Q: The target is large ribosomal subunit protein uL29, from unclassified Candidatus Micrarchaeota.

Target sequence: MAIIRLSELKQMSDEAMQAKLAELETEIGREKGLIESTSKPANSGKCREMKKVRARIKTLLGQRGVKA

Starting minibinder: SHAERRLRRRVAELLARIDRLYRIAQRKFRRARRAGMDTEEDGDILILTLAAARILAEDADDMDELEDIRQDLDEIERALSQ

A model of the two together, with the target as the first chain:
């Protein structure tokens, strides 16, 4: 579940992408807060994968002219 | 600090490499289209991956994230060399 295919992302509506982006921003922010409060090094591939999906959604929304 | 300056320098280097690979990919797939080859989906994937890599580099928080991006670019460059 680490990689969403481009074709699957392209099939999502703009609204579905915006909702997914909001979820990812919340989860990434939560992960960053945990790292700062525990002083542990970032060791989660989950955070990196979330950032990759976020970047892909931001790129697709930008290509469609939708502000994110 | 030295760490912040080093991080910014690595980001700038990666962004320059991303921009170069982006131009190479655009030229390659433009040429293929002129030659009548059906490469539209492959070109779209590479172009999207490079655009996403740019966002990742701009948002990177540490050197480990930049190293992950660098490895992705190595894979993209190999794919473009085929």
């Amino acid at each position: 579940m680490a990689i969403i295919r481009l074709s699957e992302l392209k099939q999502m509506s703009d609204e579905a992408m915006q909702a997914k982006l909001a979820e990812l921003e919340t989860e990434i922010g939560r992960e960053k807060g945990l790292i700062e409060s525990t002083s542990k090094p970032a060791n989660s591939g989950k955070c990196r994968e979330m950032k990759k999906v976020r970047a892909r959604i931001k790129t697709l929304l930008g290509q469609r002219g939708v502000k994110a | 600090s030295h760490a912040e300056r080093r991080l910014r320098r690595r980001v700038a280097e990666l962004l320059a490499r991303i921009d170069r690979l982006y131009r190479i990919a655009q030229r390659k797939f433009r040429r293929a289209r002129r030659a009548g080859m059906d490469t539209e989906e492959d070109g779209d994937i590479l172009i999207l991956t490079l655009a996403a890599a740019r966002i990742l580099a701009e948002d990177a928080d540490d050197m480990d994230e930049l190293e992950d991006i660098r490895q992705d670019l190595d894979e993209i460059e190999r794919a473009l060399s085929q």

A: All structures and outcomes here are computed predictions, with no binding measurements behind them.

Q: How does a binder mutant with p.Asp44Gln, p.Ile55Leu and p.Leu56Phe compare?

A: The calculation neither favors nor disfavors it, so the starting design remains the template, the running best. Gln44 gives up a salt bridge to target Lys10. Leu55 keeps target Ala55 and trades Thr59 for Lys58, while Phe56 keeps target Lys51 and Lys52 and trades Ala55 for Arg48. Binder Leu48 and Asp72 also lose contacts, which the new packing may offset.

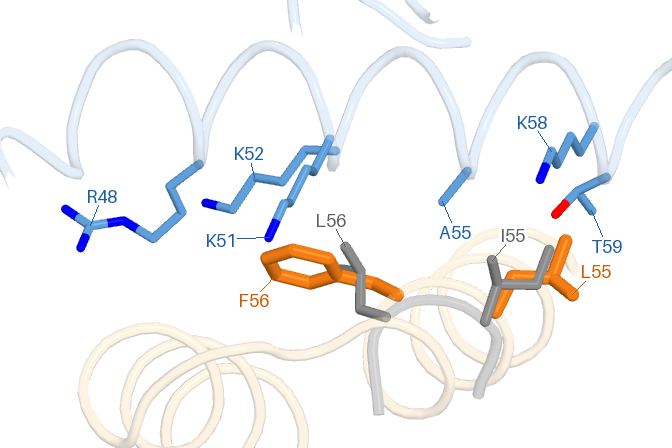
Binder p.Leu56Phe and p.Ile55Leu near target Arg48, Lys51, Lys52, Ala55, Lys58 and Thr59, with old side chains gray, new ones orange and target residues blue. Only one of the repeated predictions is pictured each time, with dashes for its possible hydrogen bonds; the text counts only contacts that most of the models share.

Q: What about p.Asp44Glu, p.Ile55Val and p.Asp61Arg?

A: The calculation disfavors this mutant and cannot place it reliably. Valine offers less surface to target Ala55 and Thr59. Arginine puts a positive charge where Asp61 pairs with target Lys32 and Lys51, which could cause repulsion.

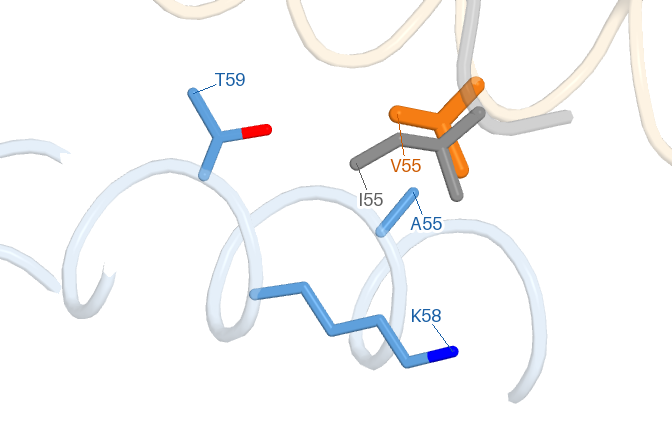
Binder p.Ile55Val near target Ala55, Lys58 and Thr59.

Q: And p.Leu48His with p.Ile55Thr?

A: The pair is disfavored, with an uncertain pose. In the template, Leu48 rests against target Leu6, Thr59 and Leu60, and Ile55 against Ala55 and Thr59. More polar side chains probably suit this largely nonpolar patch poorly.

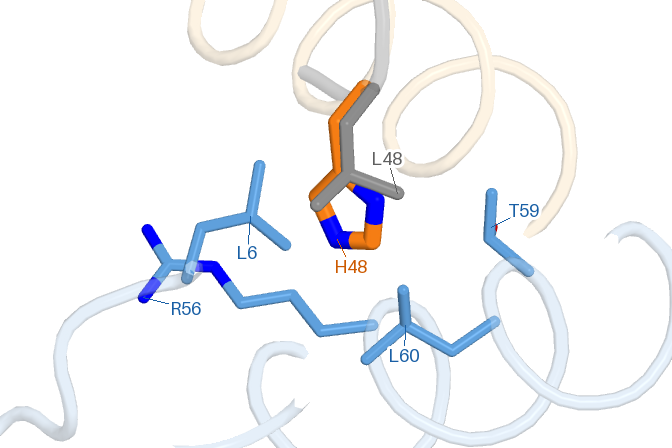
Binder p.Leu48His near target Leu6, Arg56, Thr59 and Leu60.

Q: What happens with p.Asp44Gln and p.Glu65Arg?

A: They are strongly disfavored, and no dependable pose emerges. Both remove acids that pair with target lysines, Lys10 and Lys51 respectively. Since Gln44 is tolerated in the first mutant, suspicion falls on the charge reversal at 65, though it is not tested alone.

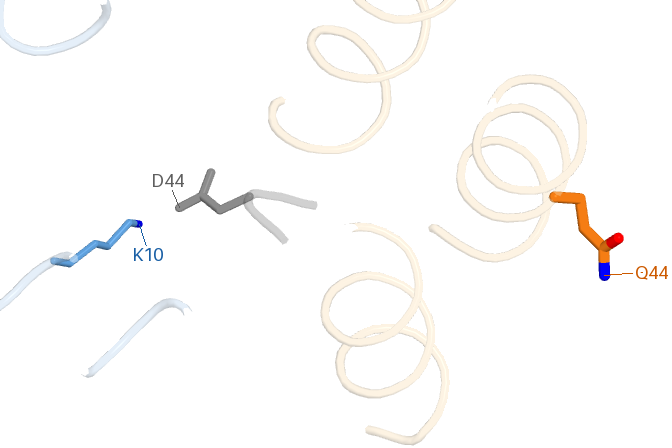
Binder p.Asp44Gln near target Lys10, with the mutant laid onto the template's pose.

Q: Take p.Ile55Glu, p.Asp59Asn and p.Asp68Asn.

A: This mutant is disfavored, and its placement is unresolved. Glu55 brings charge to a nonpolar contact, and Asn68 cannot keep the salt bridge to target Lys52; either may hurt. The template's Asp59 only grazes target Arg54 and Lys58.

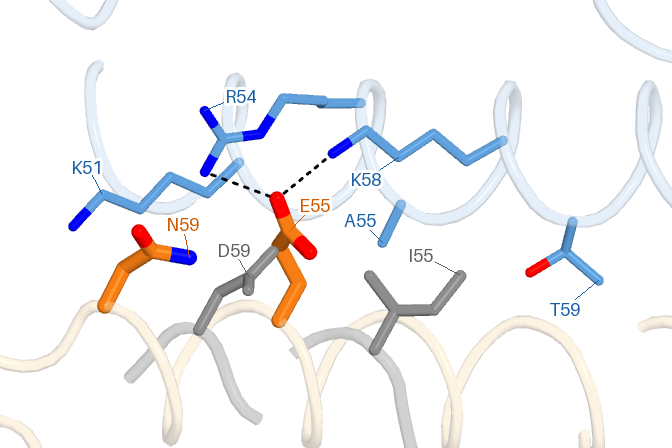
Binder p.Ile55Glu and p.Asp59Asn near target Lys51, Arg54, Ala55, Lys58 and Thr59.

Q: How do p.Ala52Tyr, p.Leu56Gln and p.Asp59Glu fare?

A: The calculation disfavors them and settles on no trustworthy complex. Binder Ala52 sits against target Ala55 and Arg56, where tyrosine may not fit. Glutamine is also less suited than leucine to lying along the hydrocarbon stems of target Lys51 and Lys52.

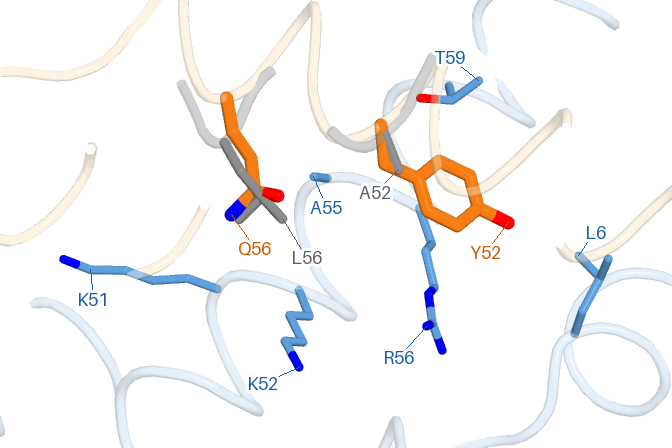
Binder p.Ala52Tyr and p.Leu56Gln near target Lys51, Lys52, Ala55 and Arg56.

Q: What of p.Asp61Phe and p.Asp64Ser?

A: They are disfavored, leaving the pose in doubt. The binder loses its loop acid, which bridges to target Lys32 and Lys51, and an acid that brushes Arg48. Less negative charge plausibly weakens attraction to this basic surface.

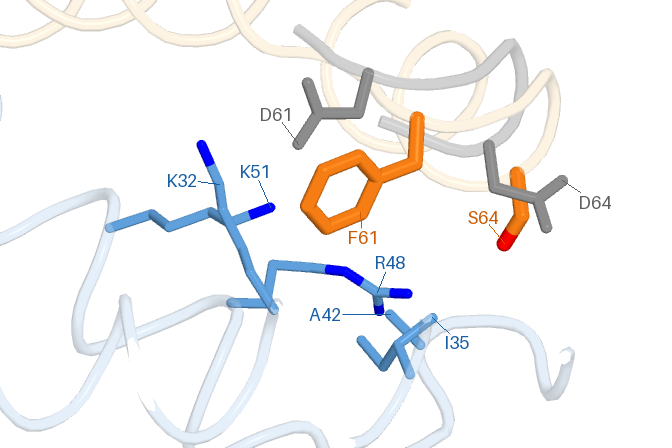
Binder p.Asp61Phe and p.Asp64Ser near target Lys32, Arg48 and Lys51.

Q: And p.Leu56Asn with p.Asp59Pro?

A: The calculation strongly disfavors the pair, with no reliable docking. Asparagine is a short, polar substitute for the leucine against target Lys51, Lys52 and Ala55. Proline lacks a backbone amide hydrogen and may distort the binder's second helix.

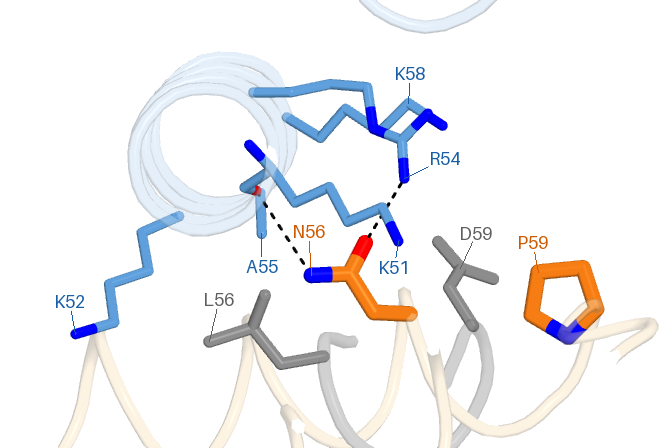
Binder p.Leu56Asn and p.Asp59Pro near target Lys51, Lys52, Arg54, Ala55 and Lys58.

Q: Consider p.Leu48Ile, p.Ala51Val and p.Glu65Val.

A: This combination is disfavored and has no well-defined pose. Ile48 and Val51 branch close to the backbone, which could spoil the fit around target Thr59. Val65 also removes the acid paired with target Lys51.

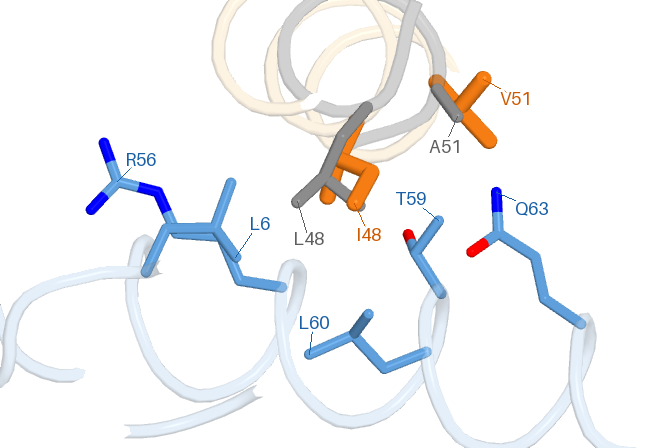
Binder p.Leu48Ile and p.Ala51Val near target Leu6, Arg56, Thr59 and Leu60.

Q: What do p.Ile55Gln, p.Asp61Gln and p.Asp64Trp do?

A: They are disfavored, and the binder's position is uncertain. The nonpolar contact with target Ala55 and Thr59 turns polar, and acids near target Lys32, Lys51 and Arg48 disappear. Either loss could contribute.

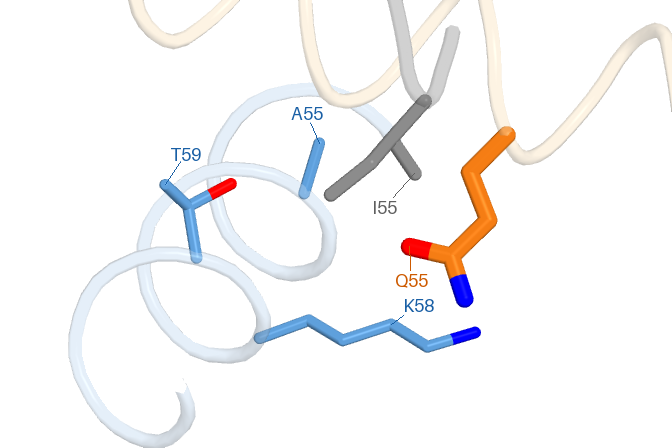
Binder p.Ile55Gln near target Ala55, Lys58 and Thr59.

Q: How about p.Leu48Phe with p.Asp59Pro?

A: The calculation disfavors this mutant too, without a credible pose. The ring might crowd target Leu6, Thr59 and Leu60, but the accompanying proline prevents a verdict on phenylalanine itself.

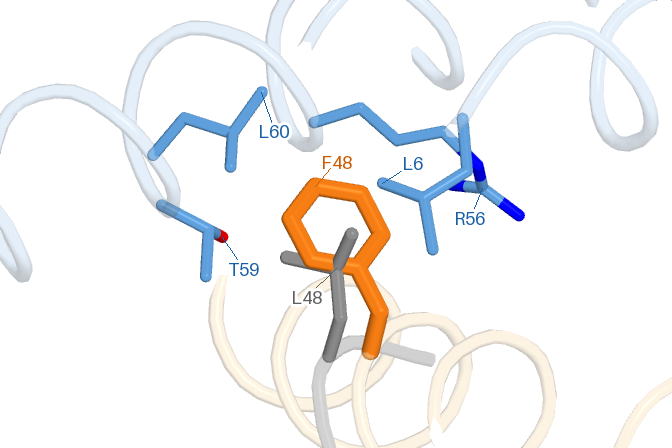
Binder p.Leu48Phe near target Leu6, Arg56, Thr59 and Leu60.

Q: And p.Ile55Arg, p.Glu65Ala and p.Asp72Glu?

A: They are disfavored, with no firm placement. Arg55 adds positive charge near target Lys58, and Ala65 cannot bridge to Lys51, both plausible costs. Glu72 keeps the charge that pairs with target Lys52.

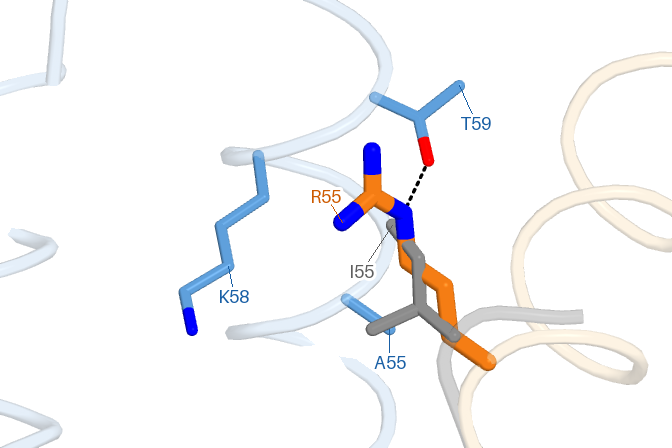
Binder p.Ile55Arg near target Ala55, Lys58 and Thr59.

Q: What about p.Arg54Leu, p.Ile55Phe and p.Glu65Asp?

A: The calculation strongly favors this mutant, which becomes the template. Binder Arg54 has no stable contact, whereas Leu54 lies against target Ala55 and Lys58. Position 55 moves from target Ala55 and Thr59 to Lys51 and Lys52, and Asp65 bridges to Arg48 as well as Lys51.

The pose shifts: binder Glu40 pairs with target Lys10, and binder Asp44 and Ile47 reach target Leu6. Binder Leu48 leaves target Thr59 and Leu60, and binder Ala52 leaves target Ala55. More nonpolar surface and less positive charge probably help, but no mutation can take sole credit.

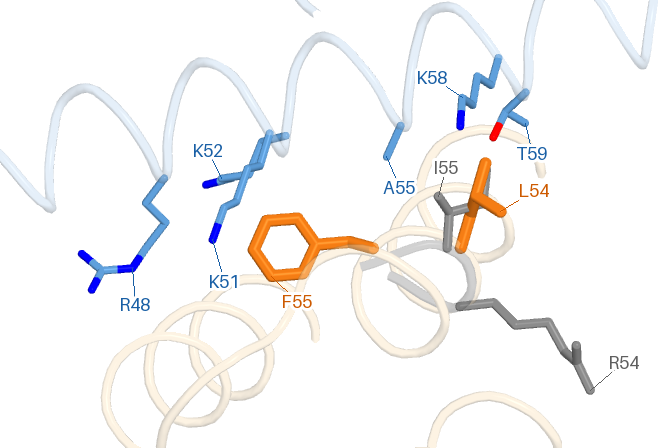
Binder p.Ile55Phe and p.Arg54Leu near target Arg48, Lys51, Lys52, Ala55, Lys58 and Thr59.

Q: On that template, what do p.Leu50Ile and p.Asp61Glu do?

A: They are strongly disfavored. Ile50 loses leucine's contact with target Thr59, and the acid at 61 switches from target Lys51 to Lys32. The pose slides, restoring some starting contacts while binder Glu40, Asp44 and Ile47 lose those just gained. Leu50 may help hold the template's arrangement.

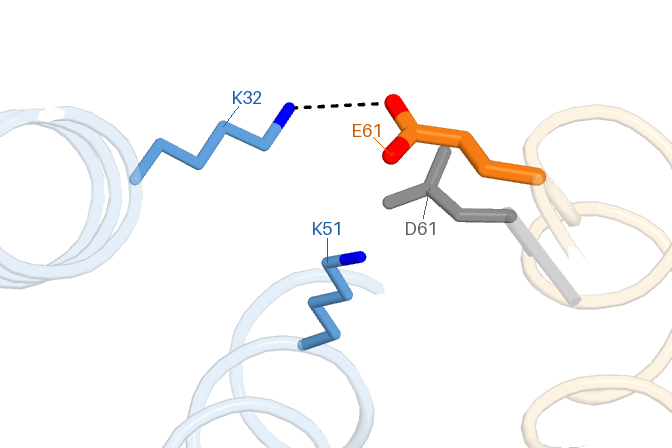
Binder p.Asp61Glu near target Lys32 and Lys51.

Q: Take p.Leu54Glu, p.Phe55Val and p.Asp59Asn.

A: The calculation strongly disfavors them and finds no convincing pose. Position 54 turns charged and 55 shrinks, probably undoing their packing. In this template, Asp59 also hydrogen-bonds to target Lys51 through backbone and forms a salt bridge with target Arg54, which asparagine cannot.

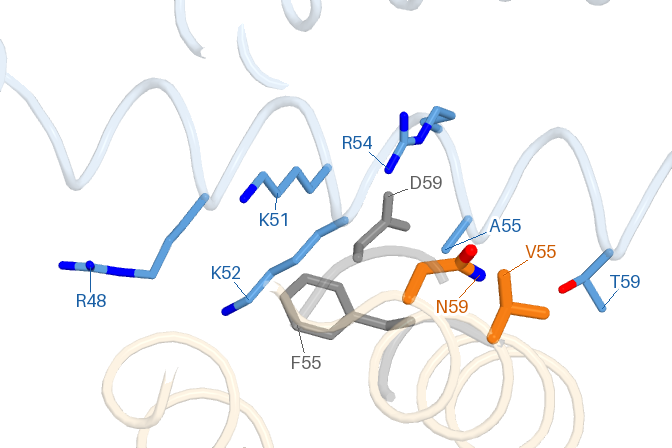
Binder p.Phe55Val and p.Asp59Asn near target Arg48, Lys51, Lys52 and Arg54.

Q: What happens with p.Ala35Arg, p.Gln71Arg and p.Glu75Arg?

A: The mutant is strongly disfavored. None of these positions steadily touches the target before or after, so their contacts do not explain it. Yet the pose shifts, costing the same Glu40, Asp44 and Ile47 contacts on the binder. Added positive charge may act at a distance against the basic target.

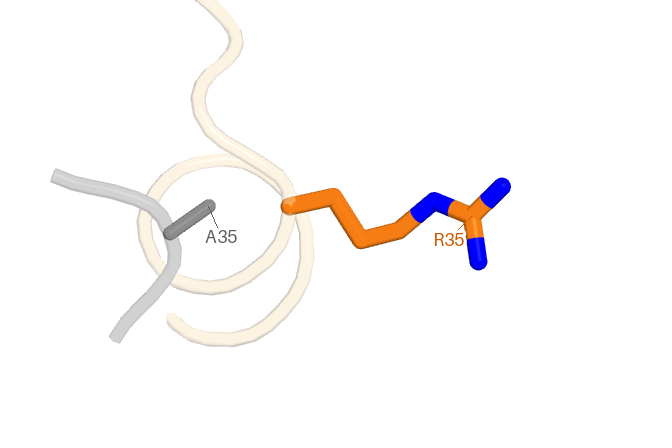
Binder p.Ala35Arg, with no target residue close enough to be drawn.

Q: And p.Asp61Glu with p.Asp68Ser?

A: This pair is strongly disfavored, its pose undetermined. Position 61 stays acidic, but serine removes the salt bridge to target Lys52 from a residue that also leans on Arg48. That loss may outweigh any relief from sitting near the like charge of target Glu49.

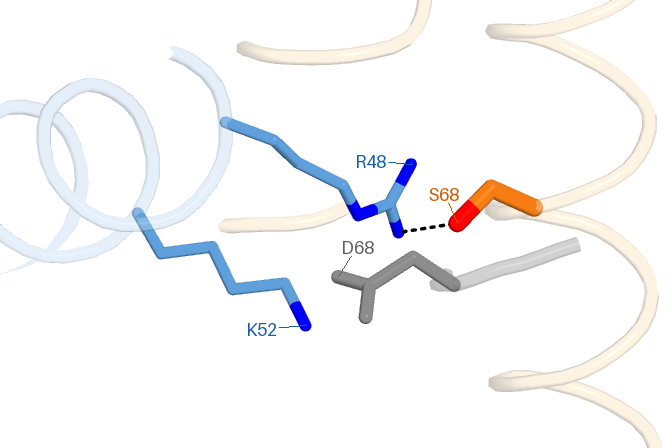
Binder p.Asp68Ser near target Arg48 and Lys52.

Q: How do p.Ala53Arg and p.Asp61Glu fare?

A: The calculation favors them, and both carry forward into the template. Position 53 has no lasting target contact either way, and Glu61 keeps the bridge to target Lys51. Binder Leu48 loses target Arg56, and binder Asp59 loses its backbone hydrogen bond, so contacts do not explain the gain. Glu61 is evidently tolerated here, which points toward its partner mutations in the earlier losses.

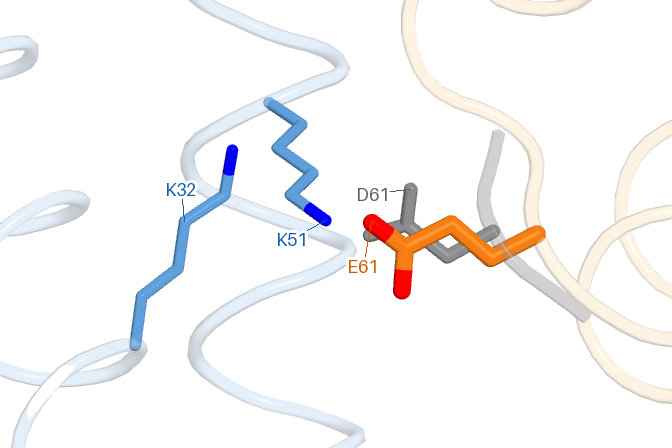
Binder p.Asp61Glu near target Lys32 and Lys51.

Q: What about p.Leu54Ile, p.Asp64Gln and p.Asp68Glu?

A: They are strongly disfavored, despite added contacts. Ile54 adds target Thr59 to Ala55 and Lys58, and Gln64 meets Arg48 more fully. Glu68 keeps target Arg48 and Lys52 while escaping Glu49, and binder Ala51 gains a backbone hydrogen bond to target Thr59. These contacts leave the result unexplained; the lost charge at 64 or isoleucine's lower helix propensity might matter.

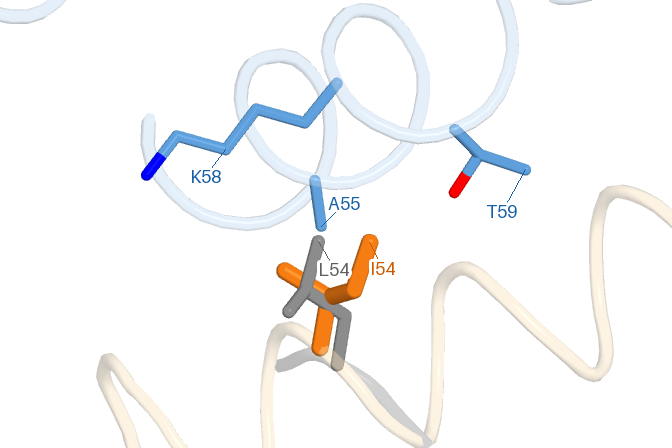
Binder p.Leu54Ile near target Ala55, Lys58 and Thr59.

Q: Which design is best overall?

A: The template carrying p.Ala53Arg, p.Arg54Leu, p.Ile55Phe, p.Asp61Glu and p.Glu65Asp. The calculation strongly favors it over the start and predicts its interface with confidence.

Final sequence: SHAERRLRRRVAELLARIDRLYRIAQRKFRRARRAGMDTEEDGDILILTLAARLFLAEDAEDMDDLEDIRQDLDEIERALSQ

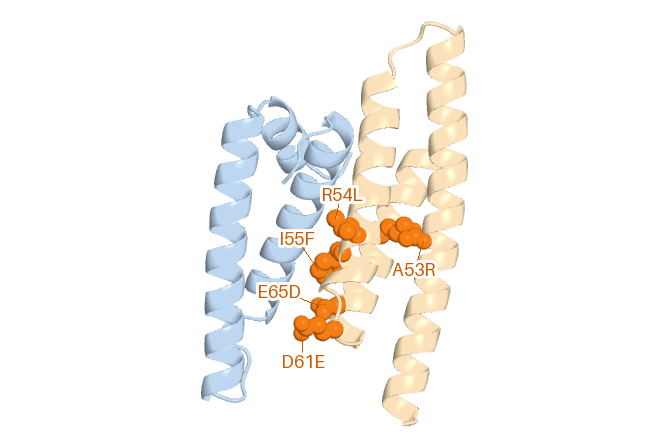
The whole final complex, with the target pale blue, the binder pale orange and side chains that differ from the start as orange spheres.

Q: What does this target want from a binder?

A: The predictions favor a nonpolar stripe along the binder's second helix. Ile47 and Leu48 cover the patch formed by target Ile3, Leu6 and Leu60; Leu50 meets target Thr59; and small Ala51 fits against target Ala55 and Arg56. Leu54 lies on target Ala55 and Lys58, and large, aromatic Phe55 on Arg48, Lys51 and Lys52.

Around that stripe, they favor acids facing the target's basic residues: binder Glu40 and Asp44 for Lys10, Glu58 for Lys58, Asp59 for Arg54, Glu61 for Lys51, Asp65 for Arg48, and Asp68 and Asp72 for Lys52.

Because mutations come in groups, the cautions are inferences. The predictions disfavor mutants with polar or smaller residues in the stripe, leucine-to-isoleucine swaps there, or proline at 59. They also disfavor most that remove or reverse interface acids, and one with several arginines added away from the interface, although Arg53 is accommodated.